# Editing a nanobody against a Chryseobacterium C39 peptidase

The starting design was a 113-residue nanobody, modelled against a peptidase C39 family protein from Chryseobacterium (possibly a single domain of it).

Target: MLPTDYNKKRAYEIFKIFFQYHEPKKTIVEIDCENLDFITLHSILSSTFEIENEVGKINFDDLINCPLPAITFLHINGGRFVVIKEITGEYVTWNSPQYGEQKNSMNLFKKIYSGLILVPLVL

Starting nanobody: DVQLQASGGGSVQAGGSLRLSCVASQNILGKVPVGWYRQVPGSQRERVALIFGDLINYAGSVEGRFTISRDNAKNSIYLQMNNLKPEDSAVYYCRADGRGAYWGQGTQVTVSS

Predicted starting complex, target first:
Amino acid sequence: MLPTDYNKKRAYEIFKIFFQYHEPKKTIVEIDCENLDFITLHSILSSTFEIENEVGKINFDDLINCPLPAITFLHINGGRFVVIKEITGEYVTWNSPQYGEQKNSMNLFKKIYSGLILVPLVL
Amino acid sequence: DVQLQASGGGSVQAGGSLRLSCVASQNILGKVPVGWYRQVPGSQRERVALIFGDLINYAGSVEGRFTISRDNAKNSIYLQMNNLKPEDSAVYYCRADGRGAYWGQGTQVTVSS
Repeated sequence: MLPTDYNKKRAYEIFKIFFQYHEPKKTIVEIDCENLDFITLHSILSSTFEIENEVGKINFDDLINCPLPAITFLHINGGRFVVIKEITGEYVTWNSPQYGEQKNSMNLFKKIYSGLILVPLVL
Repeated sequence: DVQLQASGGGSVQAGGSLRLSCVASQNILGKVPVGWYRQVPGSQRERVALIFGDLINYAGSVEGRFTISRDNAKNSIYLQMNNLKPEDSAVYYCRADGRGAYWGQGTQVTVSS
């Protein structure tokens, strides 16, 4: 598998999960993804899917205020992009292709959270 | 619930400057996406500038002329508008994107030739 095919598959799977929460009836089209990073995810979500969105550097303590679903990077198994479904004062629920839906305590999630988050903007 | 109040609009000749202010009822403007939008009658609101944490983005039509800033101690954001053009005339709104969208009241900006 070429590196671009791997990134394309991972990006497709992340967006499939994102739209499962954001717009369940949306058809996920084929996407071109050279590099799996926040710049590329921001661009694809904006131009290909026409969802206004922004990347921010947000301290863990401020996450409860952010729009959801969101895409973040977790420091697990060499680094993984995941979709955050829900944040409460007690736990964070997130989903990824590799791990499925996971529910972490706030303390556990704080340890693996990268500080970077991509959020959708509601019109 | 977050309440936002925009102010600082007015009339100015082309080439002039105005500074808009938006104050929030809660300490949230450093924690969520916050921005300035504008609308002319019959059109959709257009995002002009946005700040999210330490990251700032501008619409291409205003880049280099407008500057967004935030003062967390005053729960406020600002839009410095320089070298104004007649096409900048619009009602300007501030908005915060938390768990829901919170809009300020509009403030009219009118730029005459």

Numbering runs sequentially along each chain, without an antibody scheme. All structures were computed, and every verdict on binding is a prediction from the modelled interface, not a measurement.

The nanobody's CDR2 lay along the target strand from E54 to K57. CDR1 met the short helix holding D62 and N65 and reached V119 and L121. CDR3 spanned the target from I64 and C66 to V122, and framework R47 formed a salt bridge with target E54. Each candidate was made from the baseline, meaning the best design so far, and compared with it.

## The CDR3 arginine and the CDR2 turn

The first candidate was R99Y. The binder's R99 hydrogen-bonded to the backbone of target I64 and C66 and packed against L68. The candidate scored below the baseline and had no reliable pose. Arginine can donate hydrogen bonds to several backbone carbonyls at once, which tyrosine probably could not reproduce.

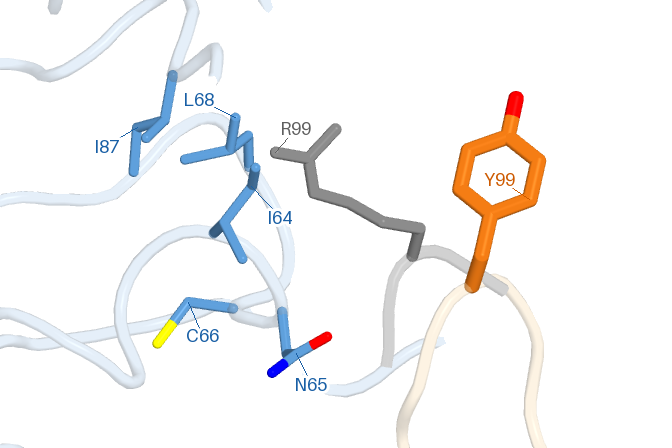
R99Y near target I64, C66 and L68, with the old side chain in gray, the new one in orange and target residues in blue. Dashes in these pictures mark polar contacts in a single prediction; the text counts only contacts that most of the models share.

G53R changed a CDR2 glycine that only grazed target K57 and I58. It scored below the baseline, with no dependable placement on the target. A long, positive side chain may have been a poor fit beside the target's lysine.

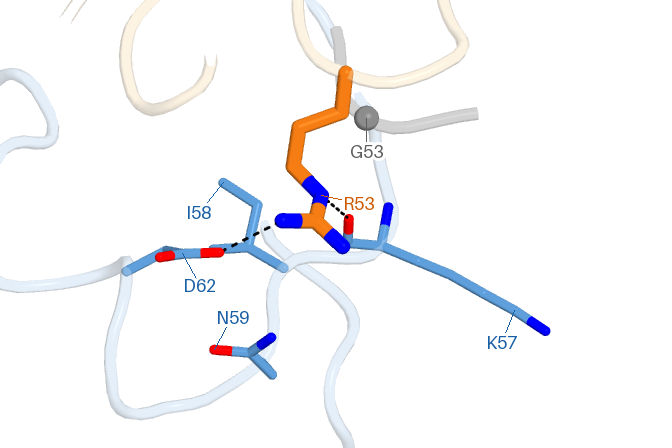
G53R beside target K57, I58, N59 and D62.

G53S/L55N paired another edit of that glycine with one at the binder's L55, which rested on target V55 and G56. This candidate scored far above the baseline and replaced it. S53 packed against target G56 and K57 and hydrogen-bonded to the K57 backbone, while N55 bonded to the backbone of target V55. The binder's R99 gained packing on I64 but lost its bond to C66, and R47 lost its salt bridge. Small polar side chains plausibly suited the strand's exposed backbone, though neither edit can be credited alone.

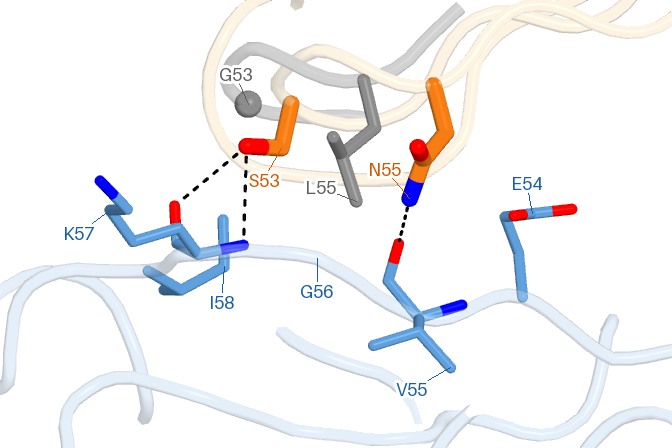
G53S/L55N along the target strand from E54 to I58.

## The CDR3 tip and the CDR2 aromatic

G98D placed an acid where the binder's glycine lightly touched target N65, C66 and P67. The result scored far below the baseline. D98 only brushed N65, and although the binder's N55 gained a hydrogen bond to target E54, P33 came off target V119 and D97 off L121. A charge without a partner may have unsettled the neighboring packing.

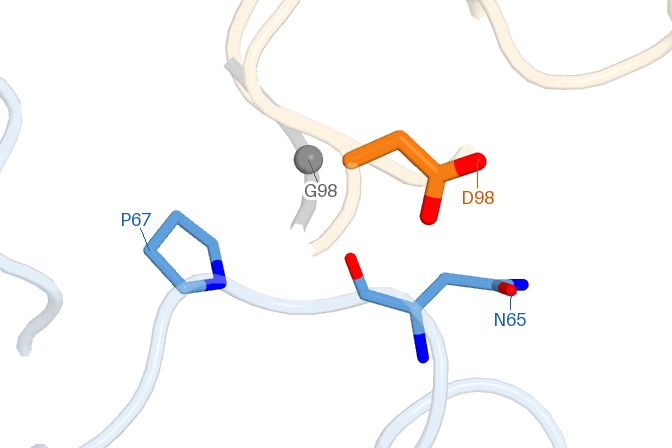
G98D next to target N65 and P67.

Next came R99M. In this baseline the arginine packed on target I64 and hydrogen-bonded to the backbone of I64 and I87, while its own backbone bonded to that of N65. The candidate fell far below the baseline. Methionine made only faint contact with target I64, N65 and C66, suggesting that a long, flexible chain was not enough without hydrogen-bond donors.

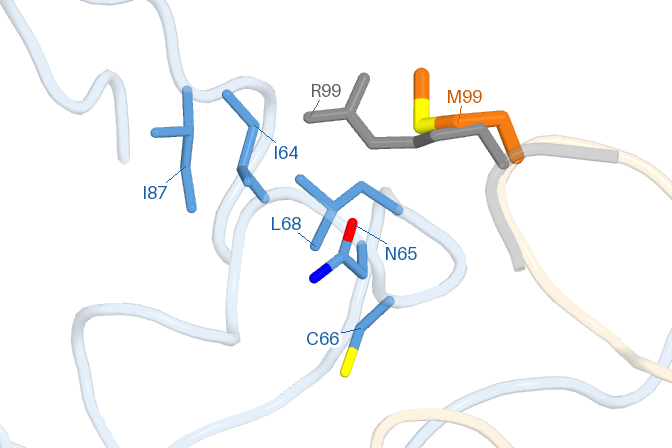
R99M among target I64, N65, C66, L68 and I87.

F52Y added a hydroxyl to the binder ring that lay against target E54, V55, G56, I58 and V119. It scored far below the baseline and yielded no trustworthy pose. That largely nonpolar site probably offered neither room nor a partner for the hydroxyl.

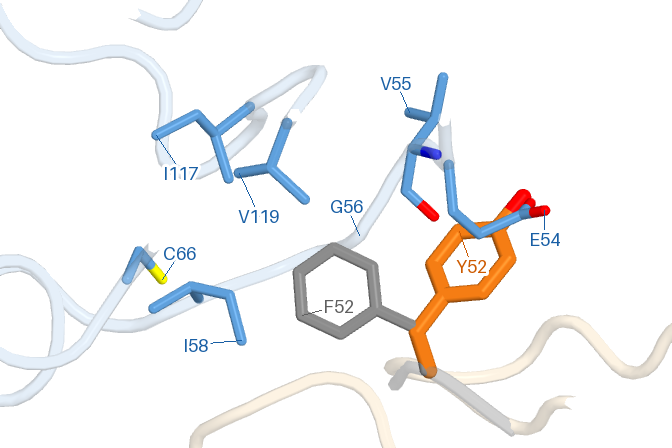
F52Y laid onto the baseline's pose, with target E54, V55, G56, I58, I117 and V119.

G98A added a methyl to the CDR3 glycine that skimmed target N65, C66 and P67. This scored above the baseline and was carried forward. A98 touched the same residues just as lightly, along with V122. The binder's D97 gained packing on target V122, while R99 lost its packing on I64. With so little direct contact, alanine may have helped by steadying the loop without aspartate's charge.

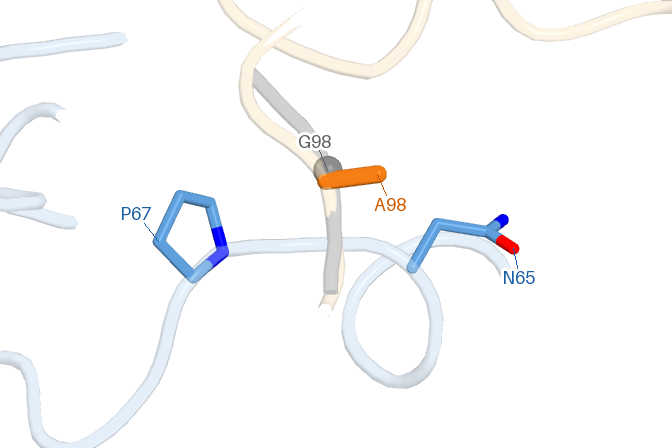
G98A next to target N65 and P67.

R99L replaced the binder's arginine, now bonded to the backbone of target I64 and, through its main chain, to N65. The candidate landed far below the baseline, and its pose was uncertain. Like tyrosine and methionine, leucine lacked the guanidinium group that this stretch of target backbone seemed to favor.

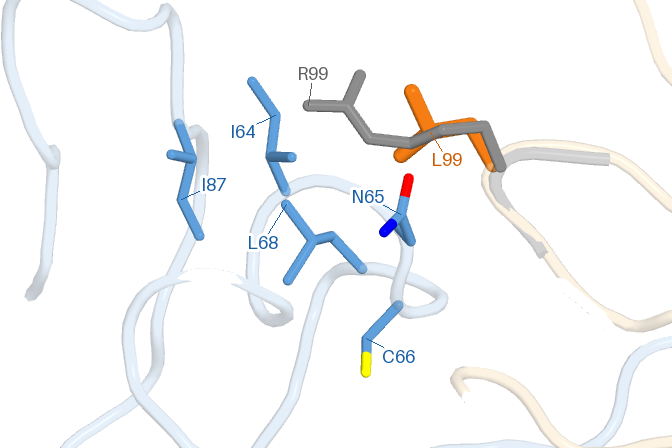
R99L among target I64, N65, C66, L68 and I87.

## CDR1 and the base of CDR3

P33V/A98P edited two binder loops. P33 packed on target P67, V119 and L121, while A98 lightly touched N65, C66, P67 and V122. The pair scored far below the baseline, with no convincing pose. Removing one proline and adding another could have distorted either loop, and the two effects could not be separated.

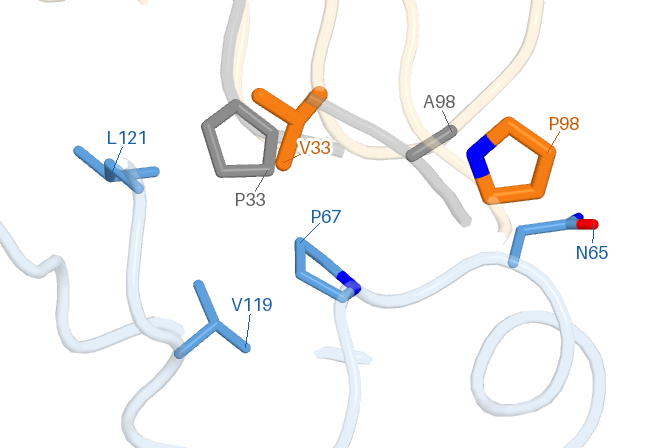
P33V/A98P with target N65, P67, V119 and L121.

R95H shortened the binder side chain that hydrogen-bonded to the backbone of target V122. It came in below the baseline. H95 packed on V122 without that bond, which the binder's Y37 supplied instead. D97 gained packing on target P67 and R99 on I64, but P33 left V119, and D97 lost both its packing on L121 and its bond to V122. Histidine was perhaps too short and rigid to preserve the arrangement.

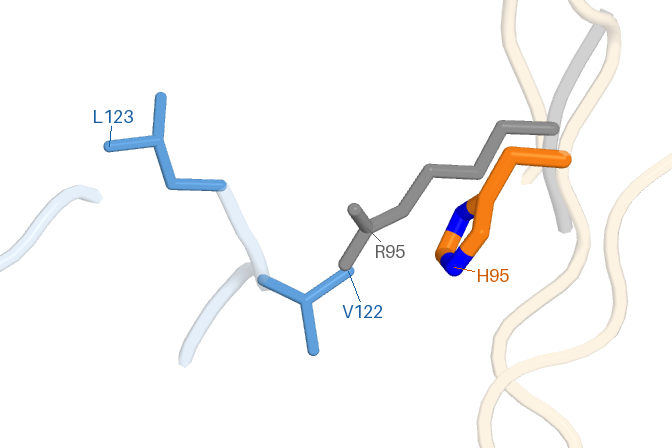
R95H beside target V122 and L123.

K31L/P33I changed the CDR1 lysine that formed a salt bridge with target D62 and the proline that sat on P67, V119 and L121. This candidate scored below the baseline. L31 found no stable contact, and I33 kept P67 and L121 but missed V119. The loop appeared to shift, as the binder's G30 bonded to target N65 and V32 met I58 and D62. Meanwhile, binder I28, S53 and D97 lost packing on target N65, G56 and L121, respectively. The missing salt bridge was a plausible cost, but either edit could have contributed.

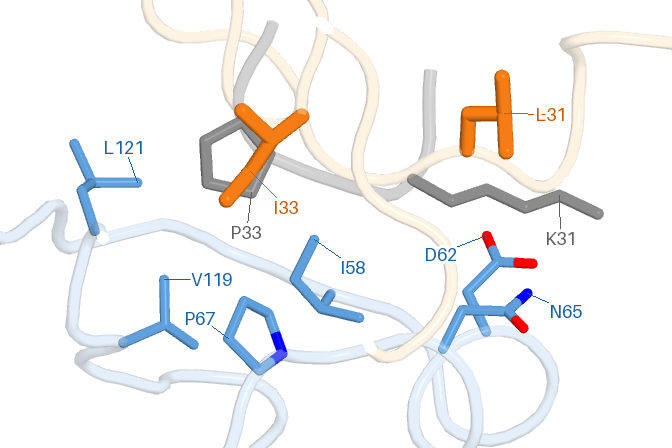
K31L/P33I with target D62, N65, P67, V119 and L121.

K31H changed only the binder's lysine, with its packing and salt bridge on target D62. It scored far below the baseline. H31 still packed on D62 and hydrogen-bonded to it, but the salt bridge was gone, and the binder's D97 and A101 lost their packing on target V122. A mostly neutral histidine was likely a weak substitute for a positive charge. The contacts did not clearly explain why it fared worse than the leucine-containing pair.

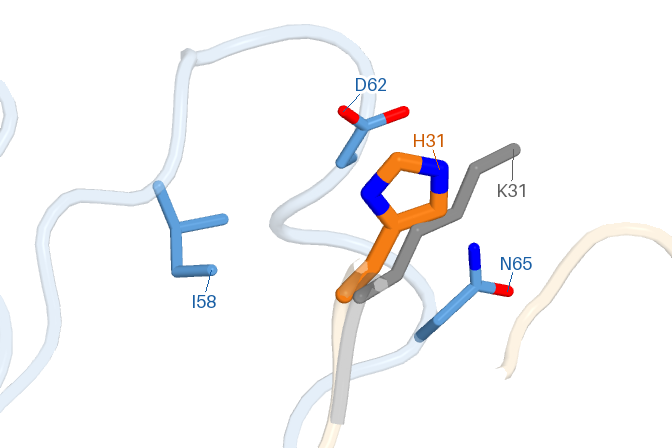
K31H near target I58, D62 and N65.

R95K exchanged one basic residue for another at the binder position bonded to the backbone of target V122. It scored above the baseline and took its place. K95 kept the hydrogen bond, the binder's F52 gained packing on target I117, and D97 lost its packing on V122. Lysine offered the reach that histidine lacked with a smaller tip than arginine, which may have let the interface settle better.

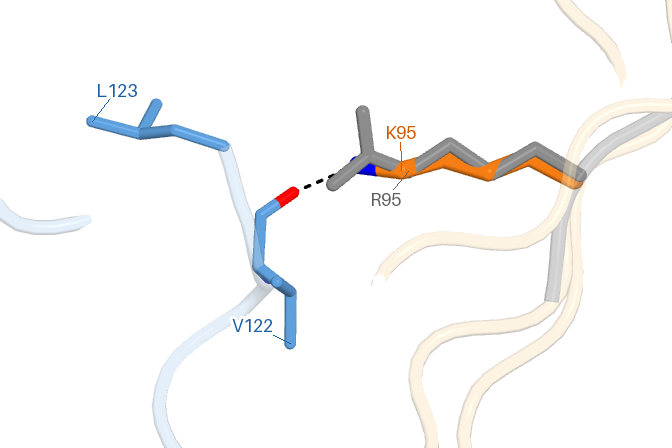
R95K beside target V122 and L123.

## The strand face and the target's C-terminal end

F52D put an acid in place of the binder ring covering target E54, V55, G56, I58, I117 and V119. The candidate scored far below the baseline and could not be placed reliably. Aspartate presumably gave up the hydrophobic packing while bringing a negative charge close to target E54.

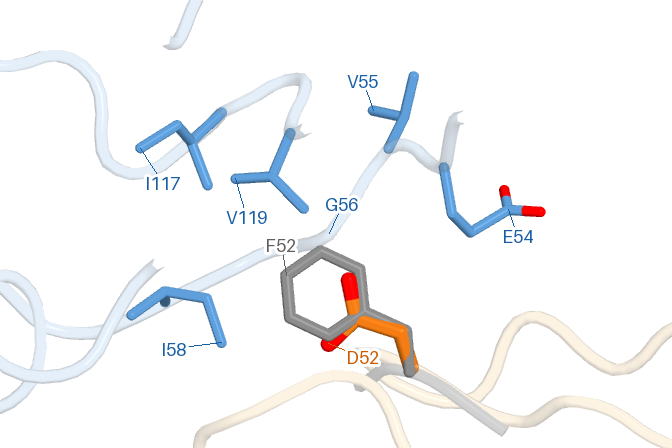
F52D laid onto the baseline's pose, with target E54, V55, G56, I58, I117 and V119.

In L50S/A101V, the binder's L50 had packed on target E54 and L121, and A101 on V122. Together the edits scored far below the baseline. S50 hydrogen-bonded to target E54 but no longer reached L121, while V101 stayed on V122. Lost nonpolar packing at 50 or extra bulk at 101 could each have been responsible.

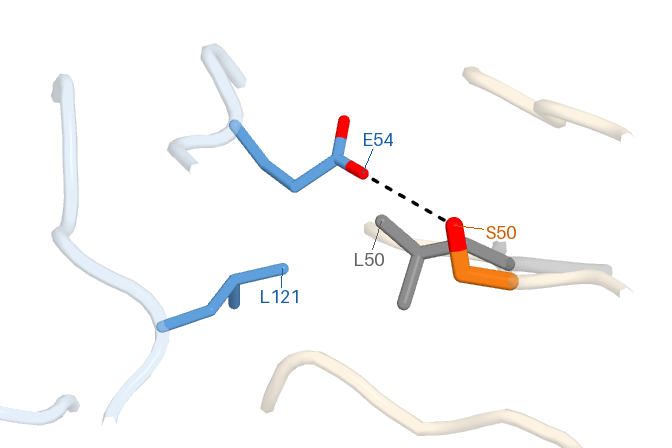
L50S, from the L50S/A101V pair, with target E54 and L121.

D97Y enlarged the CDR3 residue that packed on target L121 and hydrogen-bonded to the V122 backbone. It too scored far below the baseline. Y97 kept the packing but not the bond. The binder's K95 also lost its bond to V122, and A101 its packing there, so the ring probably displaced this whole cluster.

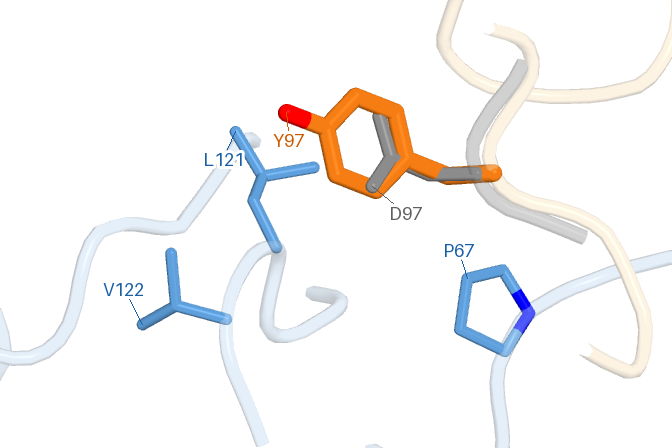
D97Y with target P67, L121 and V122.

N55T changed the binder asparagine that packed on target E54 and bonded to the backbone of target V55. It scored about level with the baseline, which was retained. Threonine preserved both interactions, suggesting that either small polar side chain could do the job.

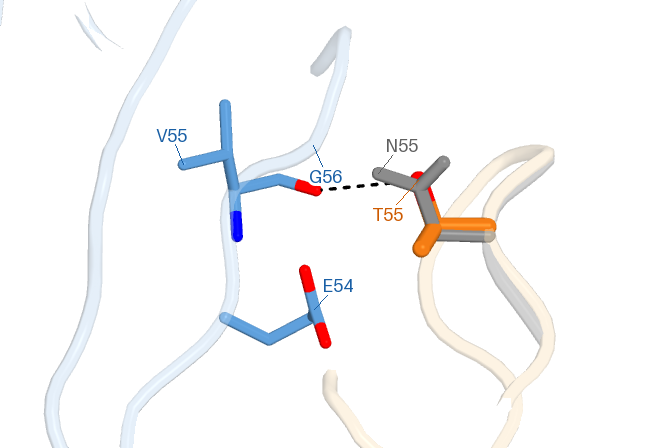
N55T against target E54, V55 and G56.

A101Y put a large ring where the binder's alanine rested on target V122. The candidate ended far below the baseline. Y101 still packed on V122, and the binder's Y37 gained contact with target L123. These contacts did not explain the drop, though crowding would also fit the earlier pair containing valine here.

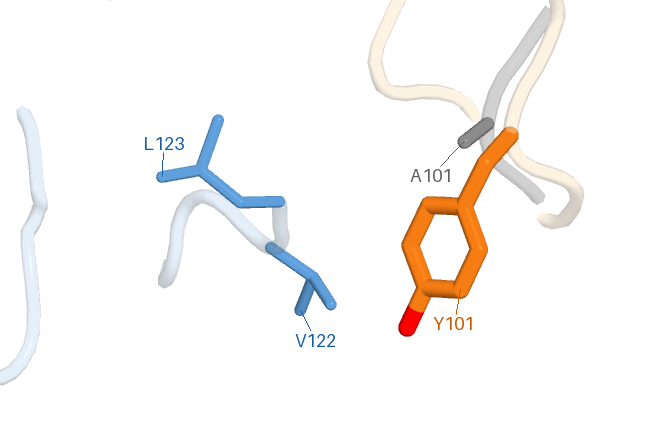
A101Y beside target V122 and L123.

F52Y was then tried on the current baseline, where the binder's phenylalanine covered target E54, V55, G56, I58, I117 and V119. It again scored far below the baseline. This time Y52 packed on target I39 and H42, away from its former site, and the binder's R99 lost its main-chain bond to target N65. The changed pose supported the inference that the original site did not accommodate a hydroxyl.

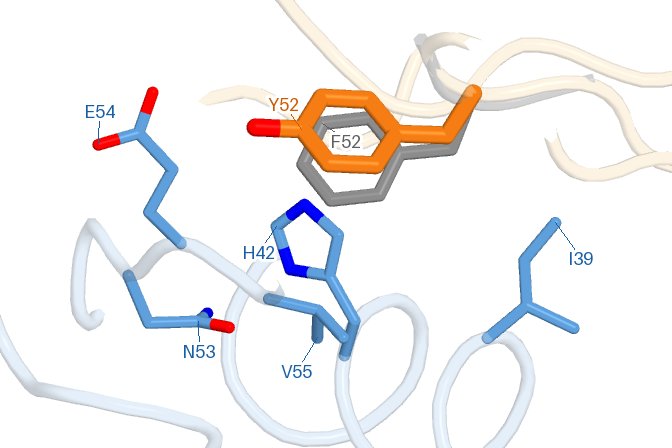
F52Y with the baseline binder laid onto the new pose, near target I39, H42, N53, E54 and V55.

## The whole interface and what the target favors

The best design carried G53S/L55N/R95K/G98A. It scored far above the starting nanobody and had a confidently predicted interface.

Final nanobody: DVQLQASGGGSVQAGGSLRLSCVASQNILGKVPVGWYRQVPGSQRERVALIFSDNINYAGSVEGRFTISRDNAKNSIYLQMNNLKPEDSAVYYCKADARGAYWGQGTQVTVSS

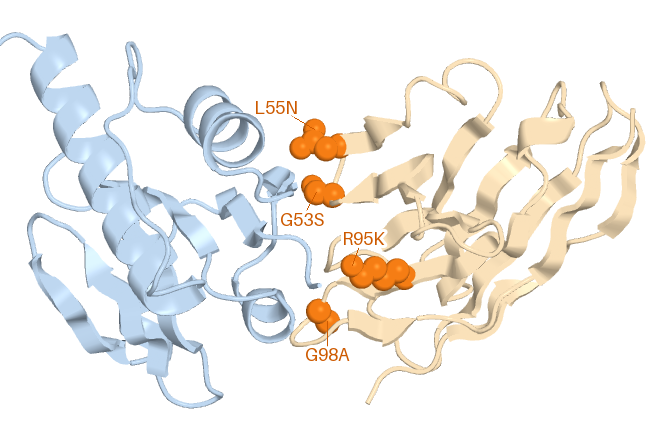
The final complex, with the target in pale blue, the binder in pale orange and side chains that differ from the start as orange spheres.

The predictions favor phenylalanine at binder position 52, against the target strand and the nonpolar I58, I117 and V119. Beside it, they favor small polar residues that bond to the strand's backbone, with serine at 53 and asparagine or threonine at 55. In the final model, the binder's N57 also bonded to target E54, and R47 paired with target E52.

Positive side chains are favored at three binder positions: K31 for target D62, R99 for the backbone of target I64, C66 and I87, and K95 for the backbone of target V122. Around target L121 and V122, the models prefer the compact D97 and A101, with a small, uncharged alanine at 98. The binder's P33 and L50 supplied nonpolar packing and look worth keeping, although they were only edited in pairs.

The predictions disfavor a hydroxyl or acid at binder position 52, arginine at 53, an acid at 98, large rings at 97 or 101, and loss of the positive charge at 31, 95 or 99.